The binder covered a patch of a C_GCAxxG_C_C family protein from the Asgard group where helices and loops meet, exposing methionine, leucine and phenylalanine side chains among several acidic ones. Every structure and binding outcome here was computed, not measured.

Target sequence: MSDSSKNTCAARELMNGMKASCSQAIFATFGPYMGEKRVDVETCMKIASAFSGGINLTGNVCGALTGALMAIGLEFGDGNPMNPKVAEISTRLLEEFKAINGSILCQDLIQYDGAGTEVDLMKAFENGAFDKCLKYVEDVSRLLTTYIE

Starting sequence of the 92-residue minibinder: GEDVDDPEFLKEAYEVFLEEMGDFVKAQFPNITEEKMRQLFLAMVRAEFDDEIIERRAKKSGMSKEEVVDNSPMRNFLKRIFKRARERRESQ

Modelled complex:
């Protein structure tokens, strides 16, 4: 519990004031502690930057999940594309997140029916489409903490 | 608050917003007009500072009003924008 609470707080604080996106917050919180060859926070922020908003704002896989998958690769991966541990842990993350939240796709999670124009984004802001993104980051942080302990 | 009701303050805050986020928005919406960019900024401000909209967001999400606003990444981003805008007005 203490480690899960610390990781969750750190990821949430990185998002505060839009200092980090969902994917950056998760990867920068976990990535520096994964594997034998540590990847510093700045590098984690750079690598994760294109995965925001469900992969560059397209509403695909939630950024919190893509950030966690990168950390899973660092912790359990050996560069083999058929690594069974990476596949096992990744599958478990996706299944458990979906069981909690109903989908792994940003577009479903934010209840915004179009990755469309700037007018659609204006409506999304005023309808609170992004209000649960912090919750999703917190859920992923808790799940990921349990996999690496 | 008082700042979000002042049209002249909002003009300064919009200029600061453009410096921080304008190029990012244009990369995502290459054909966005200046009018639409300003409307987007104002939609963000209304979402985080208009009490009626905050109440609607809280009900829709099942969160308390405090949860919606106290830890909102976008609200705190806008507060930083507003702080920079106030500093510019005071230095003029």
């Amino acid at each position: 519990m203490s480690d899960s609470s610390k990781n969750t707080c750190a990821a949430r604080e990185l998002m505060n004031g839009m200092k980090a996106s969902c994917s950056q917050a998760i990867f920068a919180t976990f990535g520096p502690y994964m594997g034998e060859k540590r990847v510093d926070v700045e590098t984690c922020m750079k690598i994760a930057s294109a995965f925001s908003g469900g992969i560059n704002l397209t509403g695909n896989v939630c950024g919190a999940l893509t950030g966690a998958l990168m950390a899973i690769g660092l912790e359990f991966g050996d560069g083999n594309p058929m690594n069974p541990k990476v596949a096992e842990i990744s599958t478990r993350l996706l299944e458990e997140f979906k069981a909690i939240n109903g989908s792994i796709l940003c577009q479903d999670l934010i209840q915004y029916d179009g990755a469309g124009t700037e007018v659609d984004l204006m409506k999304a802001f005023e309808n609170g489409a992004f209000d649960k993104c912090l919750k999703y980051v917190e859920d992923v942080s808790r799940l990921l903490t349990t996999y690496i302990e | 608050g008082e700042d979000v009701d002042d049209p002249e303050f909002l003009k300064e805050a919009y200029e600061v917003f453009l410096e921080e986020m304008g190029d990012f928005v244009k990369a995502q919406f290459p054909n966005i007009t200046e009018e639409k960019m300003r409307q987007l900024f104002l939609a963000m401000v209304r979402a985080e500072f208009d009490d009626e909209i905050i109440e609607r967001r809280a009900k829709k999400s099942g969160m308390s009003k405090e949860e919606v606003v106290d830890n909102s990444p976008m609200r705190n981003f806008l507060k930083r924008i507003f702080k920079r805008a106030r500093e510019r007005r005071e230095s003029q």

A script chose the substitutions, all in the binder. Each variant was built on the best design so far, the incumbent, and compared with it.

## Variant 1: p.Ala47His/p.Arg57Met

Ala47 in binder helix 2 rested against the target's Phe125. Arg57 in helix 3 lay over target Gly128 and formed a salt bridge with Asp131. Probably, this pair left the binder holding the target far less tightly, and the starting design stayed.

No reliable pose emerged. Methionine cannot form the salt bridge, and histidine may have crowded Phe125, so either could have been responsible.

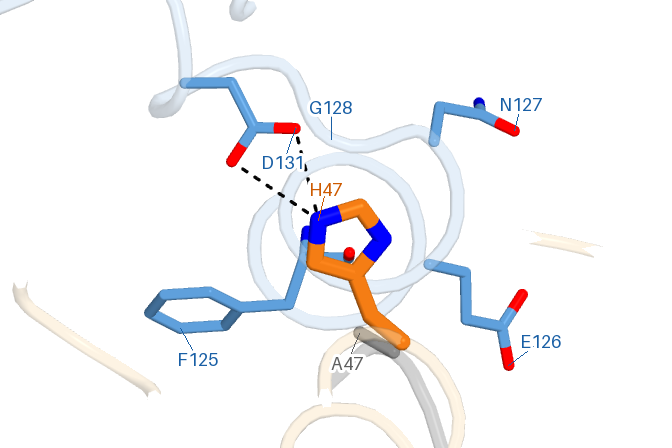
p.Ala47His near target Phe125 and Glu126, with the old side chain gray, the new one orange and target residues blue. The close-ups each come from a single predicted structure, whose polar contacts are dashed; only those that persist from model to model count as bonds in the text.

## Variant 2: p.Phe29His/p.Arg57Val/p.Lys60Gln

The binder's loop residue Phe29 contacted target Thr117, Glu118 and Leu121. Arg57 paired with target Asp131, and Lys60 hydrogen-bonded to the backbone of target Asn127. This set was flagged as probably far looser than the incumbent, and was dropped.

Again the binder could not be placed with confidence. Losing Arg57 was the common thread, but a more polar ring at 29 and an uncharged residue at 60 were also plausible causes.

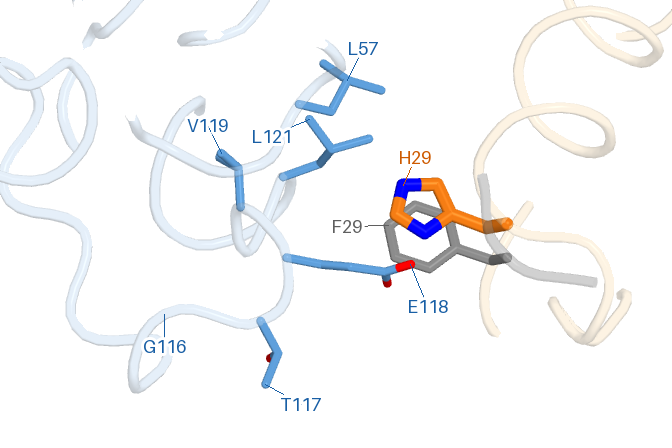
p.Phe29His beside target Thr117, Glu118 and Leu121.

## Variant 3: p.Leu40Met/p.Ala43Ser/p.Arg80Tyr

In helix 2, Leu40 sat against target Leu121, Met122 and Phe125, and Ala43 against Met122 and Glu126. Arg80 in helix 5 hydrogen-bonded to the target's Gly17 backbone. For predicted binding, the combination was inconsequential, so the incumbent remained.

Met40 kept target Leu121 and Met122 but traded Phe125 for Glu118. Ser43 added hydrogen bonds to target Glu126 and the Met122 backbone, while Tyr80 made no lasting contact. Gains and losses may have cancelled.

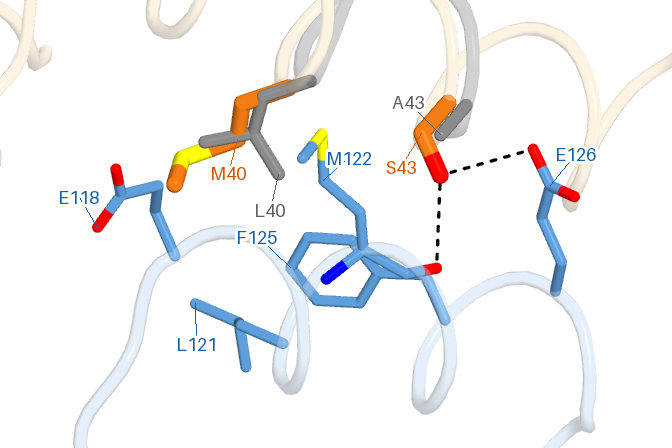
p.Leu40Met/p.Ala43Ser among target Glu118, Leu121, Met122, Phe125 and Glu126.

## Variant 4: p.Ala43Gly/p.Arg46Lys/p.Met63Leu

Ala43 touched target Met122 and Glu126, Arg46 formed a salt bridge with that glutamate, and the loop residue Met63 leaned on target Asp131. The modelling suggested that these substitutions hindered recognition of the target, and they were discarded.

Gly43 and Leu63 only grazed their partners, and Lys46 lost the salt bridge despite keeping its charge. Binder Gln39 also left target Met122, although Asn71 reached target Leu134. Shorter side chains probably thinned the interface, and glycine may have weakened the helix.

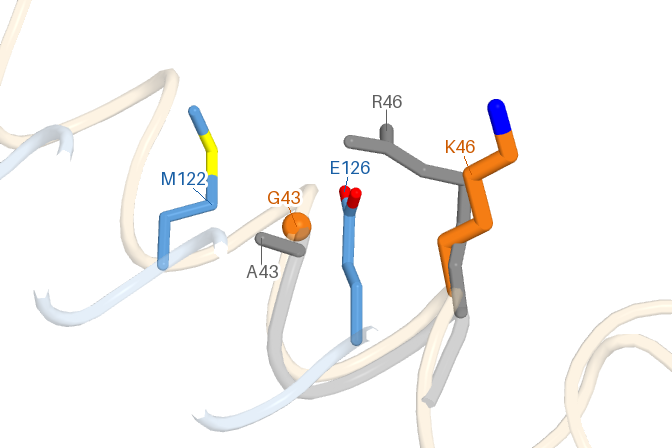
p.Ala43Gly/p.Arg46Lys facing target Met122 and Glu126.

## Variant 5: p.Met21Tyr/p.Gln39Arg/p.Pro73Arg

Met21 in helix 1 brushed target Met18, Gln39 lay against target Met122, and Pro73 in helix 5 met target Met15. In the prediction this trio seemed to hurt binding, and it went no further.

Tyr21 had no stable partner, but both arginines preserved the old contacts, and binder Lys36 even gained a salt bridge to target Glu118. The contacts did not readily explain the decline.

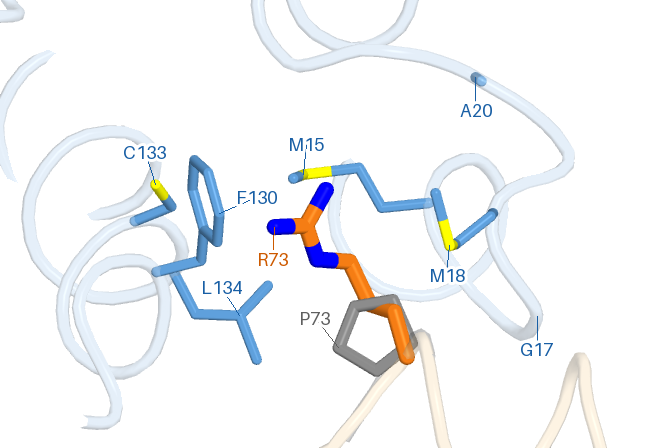
p.Pro73Arg near target Met15, Gly17, Met18 and Leu134.

## Variant 6: p.Met21Lys/p.Ile53Val

Met21 had only its glancing contact with target Met18, while Ile53 in helix 3 rested on target Glu126. The computed call was that binding was flat, leaving the incumbent in place.

Lys21 made no persistent contact, Val53 still reached target Glu126, and binder Asn71 picked up target Leu134. Apparently Met21's contact mattered little, and a smaller branched residue sufficed at 53.

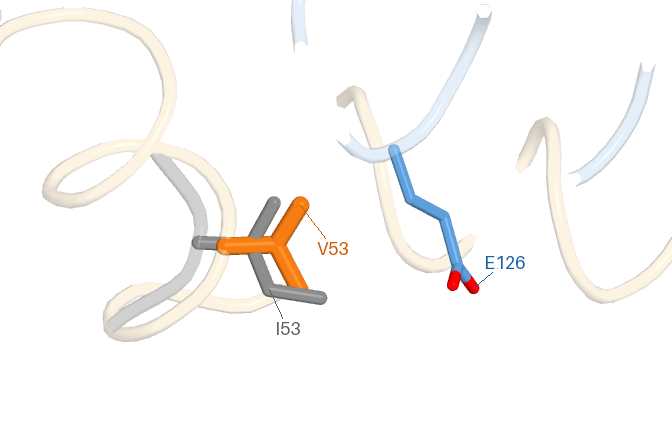
p.Ile53Val next to target Glu126.

## Variant 7: p.Met74Val/p.Asn76His

In helix 5, Met74 touched target Met18 and Phe125, and Asn76 hydrogen-bonded to target Asn16. The pair probably left binding about as tight as before, and was not adopted.

Val74 retained the same hydrophobic partners, and His76 lay against target Asn16 without the hydrogen bond. This suggested some latitude in shape at both positions.

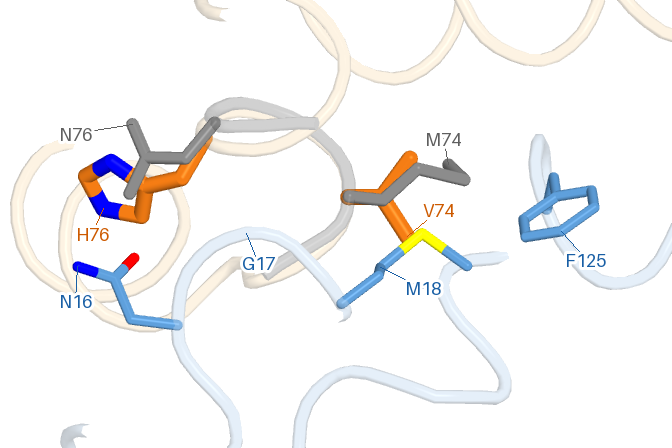
p.Met74Val/p.Asn76His alongside target Asn16, Gly17, Met18 and Phe125.

## Variant 8: p.Gln28Met/p.Leu40Gly

Gln28 in helix 1 contacted target Leu57, and Leu40 sat on the target's Leu121, Met122 and Phe125. This variant was flagged as probably looser than the incumbent and set aside.

Met28 touched target Asn56 as well as Leu57, but Gly40 kept only a faint contact with Met122. Binder Phe29 lost target Thr117, and Gln39 lost Met122. A gap where leucine had covered hydrophobic surface was the likelier cause.

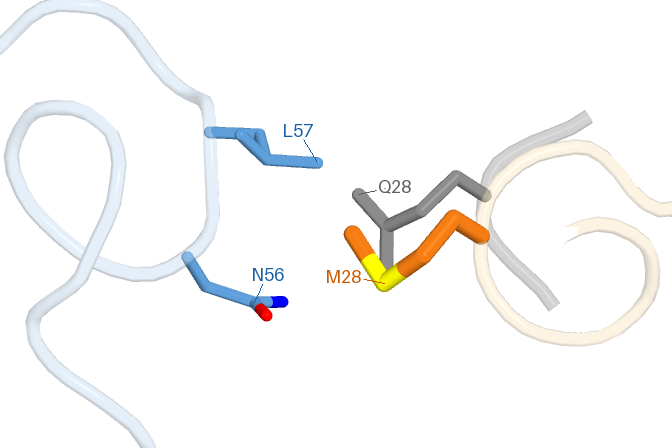
p.Gln28Met beside target Asn56 and Leu57.

## Variant 9: p.Phe24Tyr/p.Met74Tyr

Phe24 in helix 1 only just reached target Leu57, while Met74 contacted target Met18 and Phe125. For predicted binding, the pair was beneficial, and this variant became the incumbent.

Tyr24 settled against target Leu57, and Tyr74 extended to target Phe130 while keeping methionine's partners. Fuller coverage of nonpolar surface plausibly helped, though neither tyrosine could be credited alone.

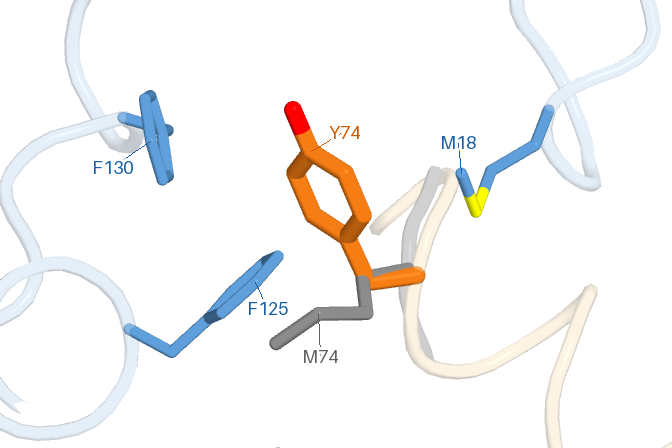
p.Met74Tyr among target Met18, Phe125 and Phe130.

## Variant 10: p.Gln28Asn/p.Met44Ile/p.Arg56Trp

In the new incumbent, Gln28 hydrogen-bonded to target Asn56 and touched Leu57. Met44 contacted target Phe125, and binder Arg56 hydrogen-bonded to the target's Glu126 backbone. The modelling suggested that this set hindered recognition, so it was rejected.

Asn28 kept only target Leu57, Ile44 stayed on Phe125, and Trp56 lay against Asn127. The lost hydrogen bonds might have mattered, as might the fit of a β-branched residue at 44 or a bulky ring at 56.

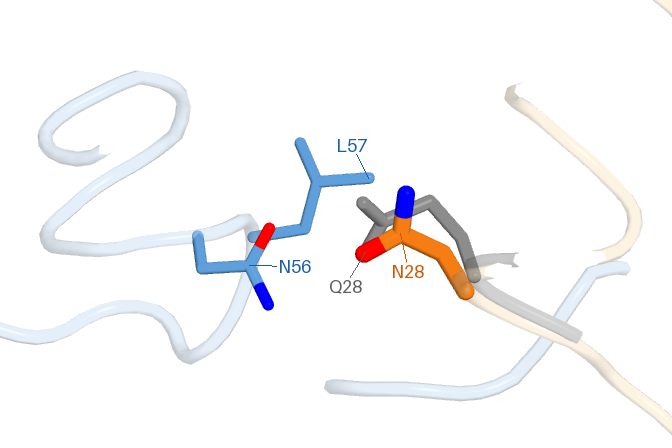
p.Gln28Asn near target Asn56 and Leu57.

## Variant 11: p.Leu40Trp/p.Met44Leu/p.Ala47Val

Leu40, Met44 and Ala47 lined helix 2 and all contacted target Phe125, with Leu40 also meeting Leu121 and Met122. As modelled, the substitutions seemed to hurt binding, and none was kept.

Leu44 and Val47 still touched target Phe125, with Val47 adding Glu126, but Trp40 reached only Met122. Binder Lys36 and Gln39 lost target Met122, and Met21 lost Met18. The extra bulk may have kept the helix from seating closely.

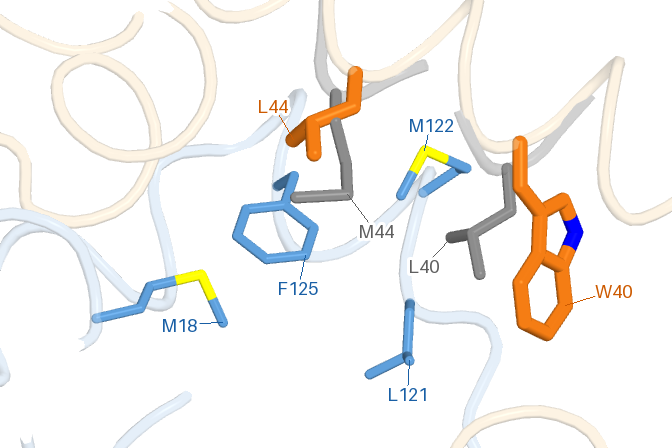
p.Leu40Trp/p.Met44Leu opposite target Met18, Leu121, Met122 and Phe125.

## Variant 12: p.Gln28Met/p.Ile53Val

Gln28 had its hydrogen bond to target Asn56 and its contact with Leu57, and Ile53 touched target Glu126. The call for predicted binding was flat, so the incumbent held.

Met28 kept target Leu57 without the hydrogen bond, and Val53 kept Glu126. That bond therefore looked dispensable, and methionine being tolerated here pointed further toward Gly40 as the problem in variant 8.

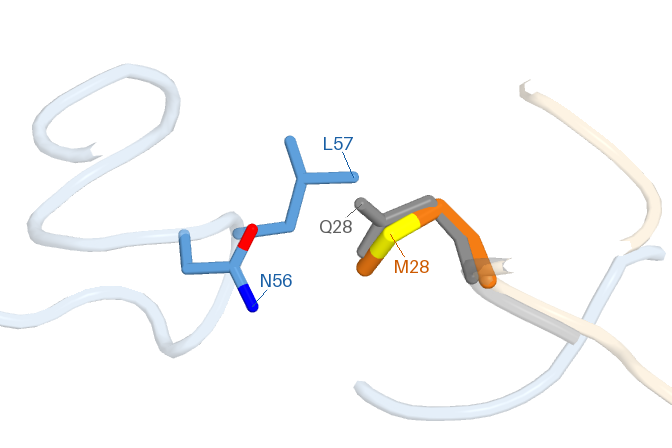
p.Gln28Met by target Asn56 and Leu57.

## Variant 13: p.Ile53Leu/p.Arg56Leu

Both helix 3 residues addressed target Glu126, Ile53 by packing and Arg56 through a hydrogen bond to its backbone. Probably, the leucines left the binder holding on about as tightly, and they were not carried forward.

Leu53 maintained the packing, whereas Leu56 had no consistent target contact. Arg56's hydrogen bond thus seemed expendable too, making lost hydrogen bonds a weaker explanation for variant 10.

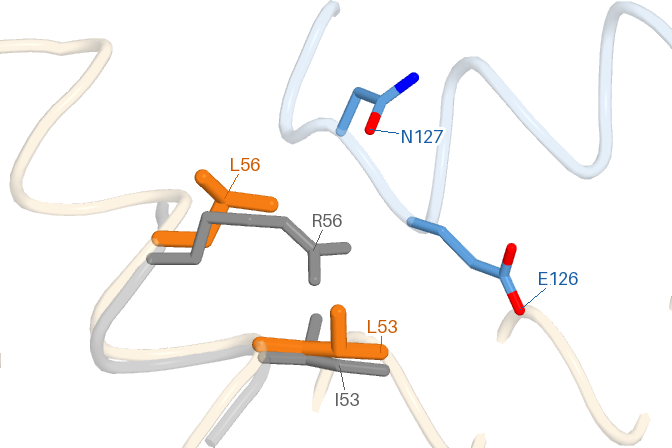
p.Ile53Leu/p.Arg56Leu near target Glu126 and Asn127.

## Variant 14: p.Lys36Tyr/p.Phe77Tyr

Lys36 in helix 2 lay against target Glu118 and Met122, and Phe77 in helix 5 covered target Gly17 and Met18. The pair was flagged as probably indistinguishable from the incumbent, which stayed.

Tyr36 contacted target Val119 and Met122 and hydrogen-bonded to the Leu121 backbone, while Tyr77 kept phenylalanine's partners. Binder Phe29 gained target Leu57, Pro73 shifted from target Met15 to Asn16, and Met21 lost target Met18. Contacts appeared to be redistributed without net benefit.

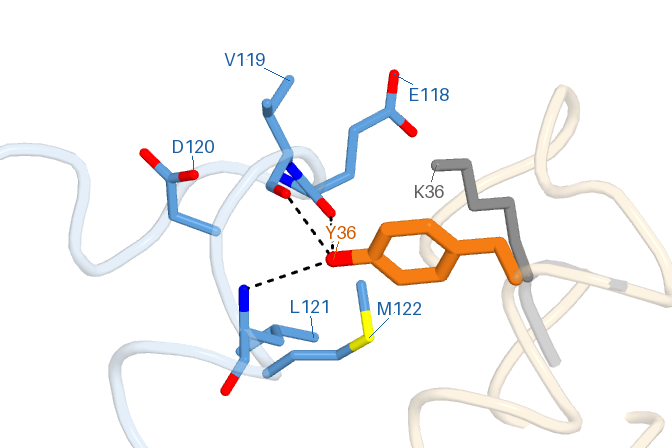
p.Lys36Tyr beside target Glu118, Val119, Leu121 and Met122.

## Variant 15: p.Ala43His/p.Arg57Leu/p.Lys60Tyr

Ala43 sat against target Met122 and Glu126, Arg57 paired with target Asp131, and Lys60 bonded to the target's Asn127 backbone. For predicted binding, this set was very harmful, and it was abandoned.

As with the earlier Arg57 replacements, no dependable pose was found. That pattern implicated the salt bridge, although Arg57 was never changed alone, and crowding by His43 or the loss of Lys60 could have contributed.

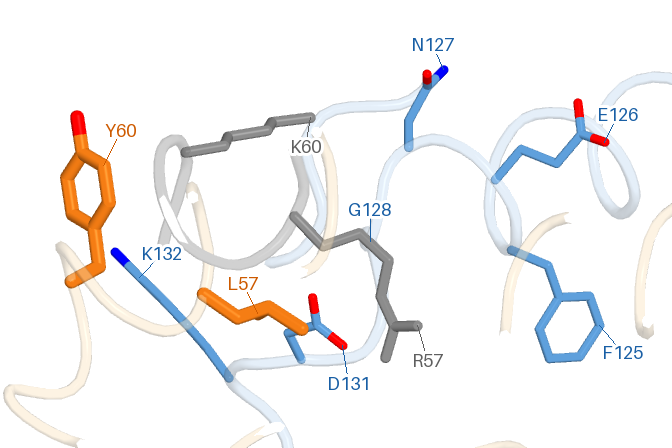
p.Arg57Leu/p.Lys60Tyr laid onto the earlier design's pose, near target Asn127, Gly128 and Asp131.

## Variant 16: p.Gln28Arg/p.Lys36Gly/p.Tyr74Met

Gln28 engaged target Asn56 and Leu57, Lys36 touched target Glu118 and Met122, and Tyr74 contacted target Met18, Phe125 and Phe130. The modelling suggested that this combination enhanced recognition, and it became the incumbent.

Arg28 preserved glutamine's interactions, Gly36 merely skimmed target Glu118, and the restored Met74 gave up target Phe130. Binder Pro73 gained target Leu134. These contacts offered no clear reason for the improvement, but Tyr74 was evidently not required in this setting.

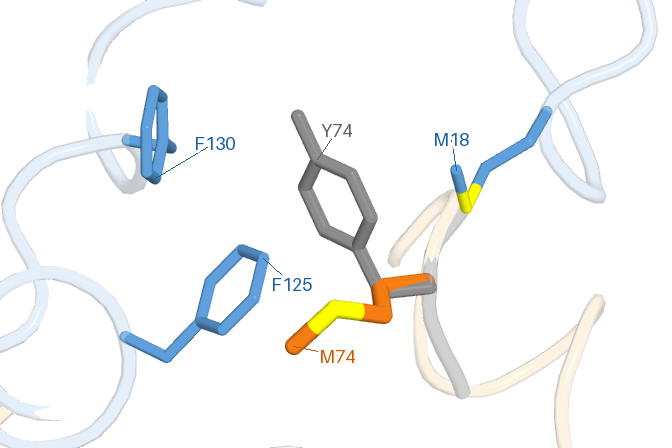
p.Tyr74Met among target Met18, Phe125 and Phe130.

## Variant 17: p.Phe29Ser/p.Ala43Ser

Phe29 lay across target Thr117, Glu118 and Leu121, and Ala43 touched target Met122 and Glu126. In the prediction the pair seemed to hurt binding badly, so the incumbent was retained.

Ser29 lost phenylalanine's partners and only brushed target Gly116. Ser43 made the same hydrogen bonds as in variant 3, where it had been tolerated. Removal of the ring at 29 was therefore the likelier cause.

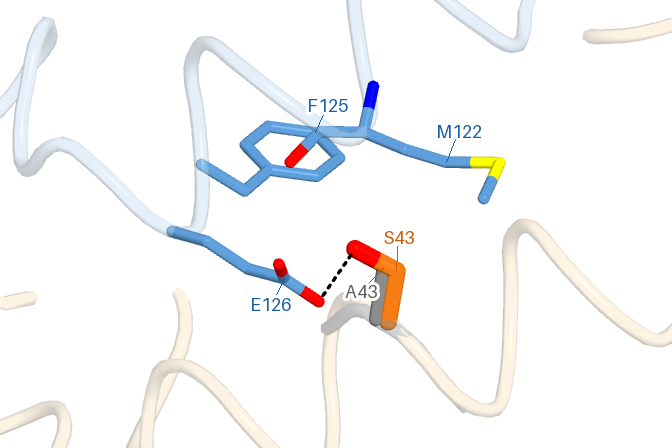
p.Ala43Ser facing target Met122, Phe125 and Glu126.

## The resulting design

The best design was variant 16, which differed from the start by p.Phe24Tyr/p.Gln28Arg/p.Lys36Gly. It was predicted to bind far better than the starting design, with a confidently modelled interface.

Final sequence: GEDVDDPEFLKEAYEVFLEEMGDYVKARFPNITEEGMRQLFLAMVRAEFDDEIIERRAKKSGMSKEEVVDNSPMRNFLKRIFKRARERRESQ

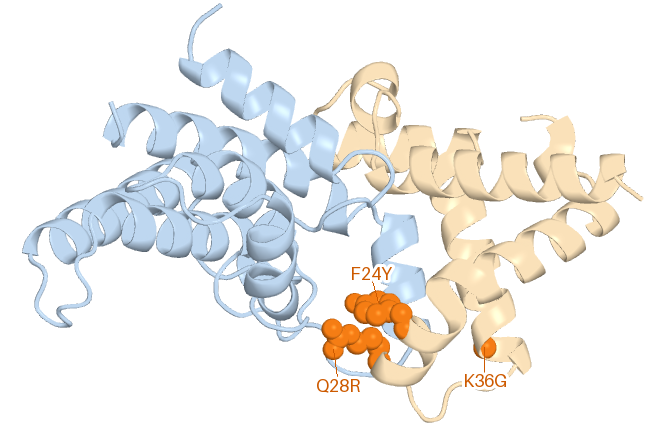
The whole final complex, with the target pale blue, the binder pale orange and the side chains that differ from the start as orange spheres.

## What the predictions favored

Because substitutions came in groups, these preferences are inferences. The predictions favored hydrophobic coverage of the target's Leu121, Met122 and Phe125, with phenylalanine at binder position 29, leucine or methionine at 40, methionine at 44, alanine or serine at 43, and alanine at 47. Near target Met18, they accepted methionine, valine or tyrosine at 74 and an aromatic ring at 77.

Around that core, they favored Arg57 paired with target Asp131, Arg46 paired with target Glu126, and Lys60 at the target's Asn127 backbone. Tyr24, Arg28 and Gly36 arrived in improved variants, though none was tested alone. Positions 21, 53, 56, 76 and 80 each tolerated some change.

The predictions argued most strongly against replacing Arg57 or putting a polar residue in place of Phe29. They also disfavored glycine or tryptophan at 40, and bulky side chains where Ala43 and Ala47 approached the target.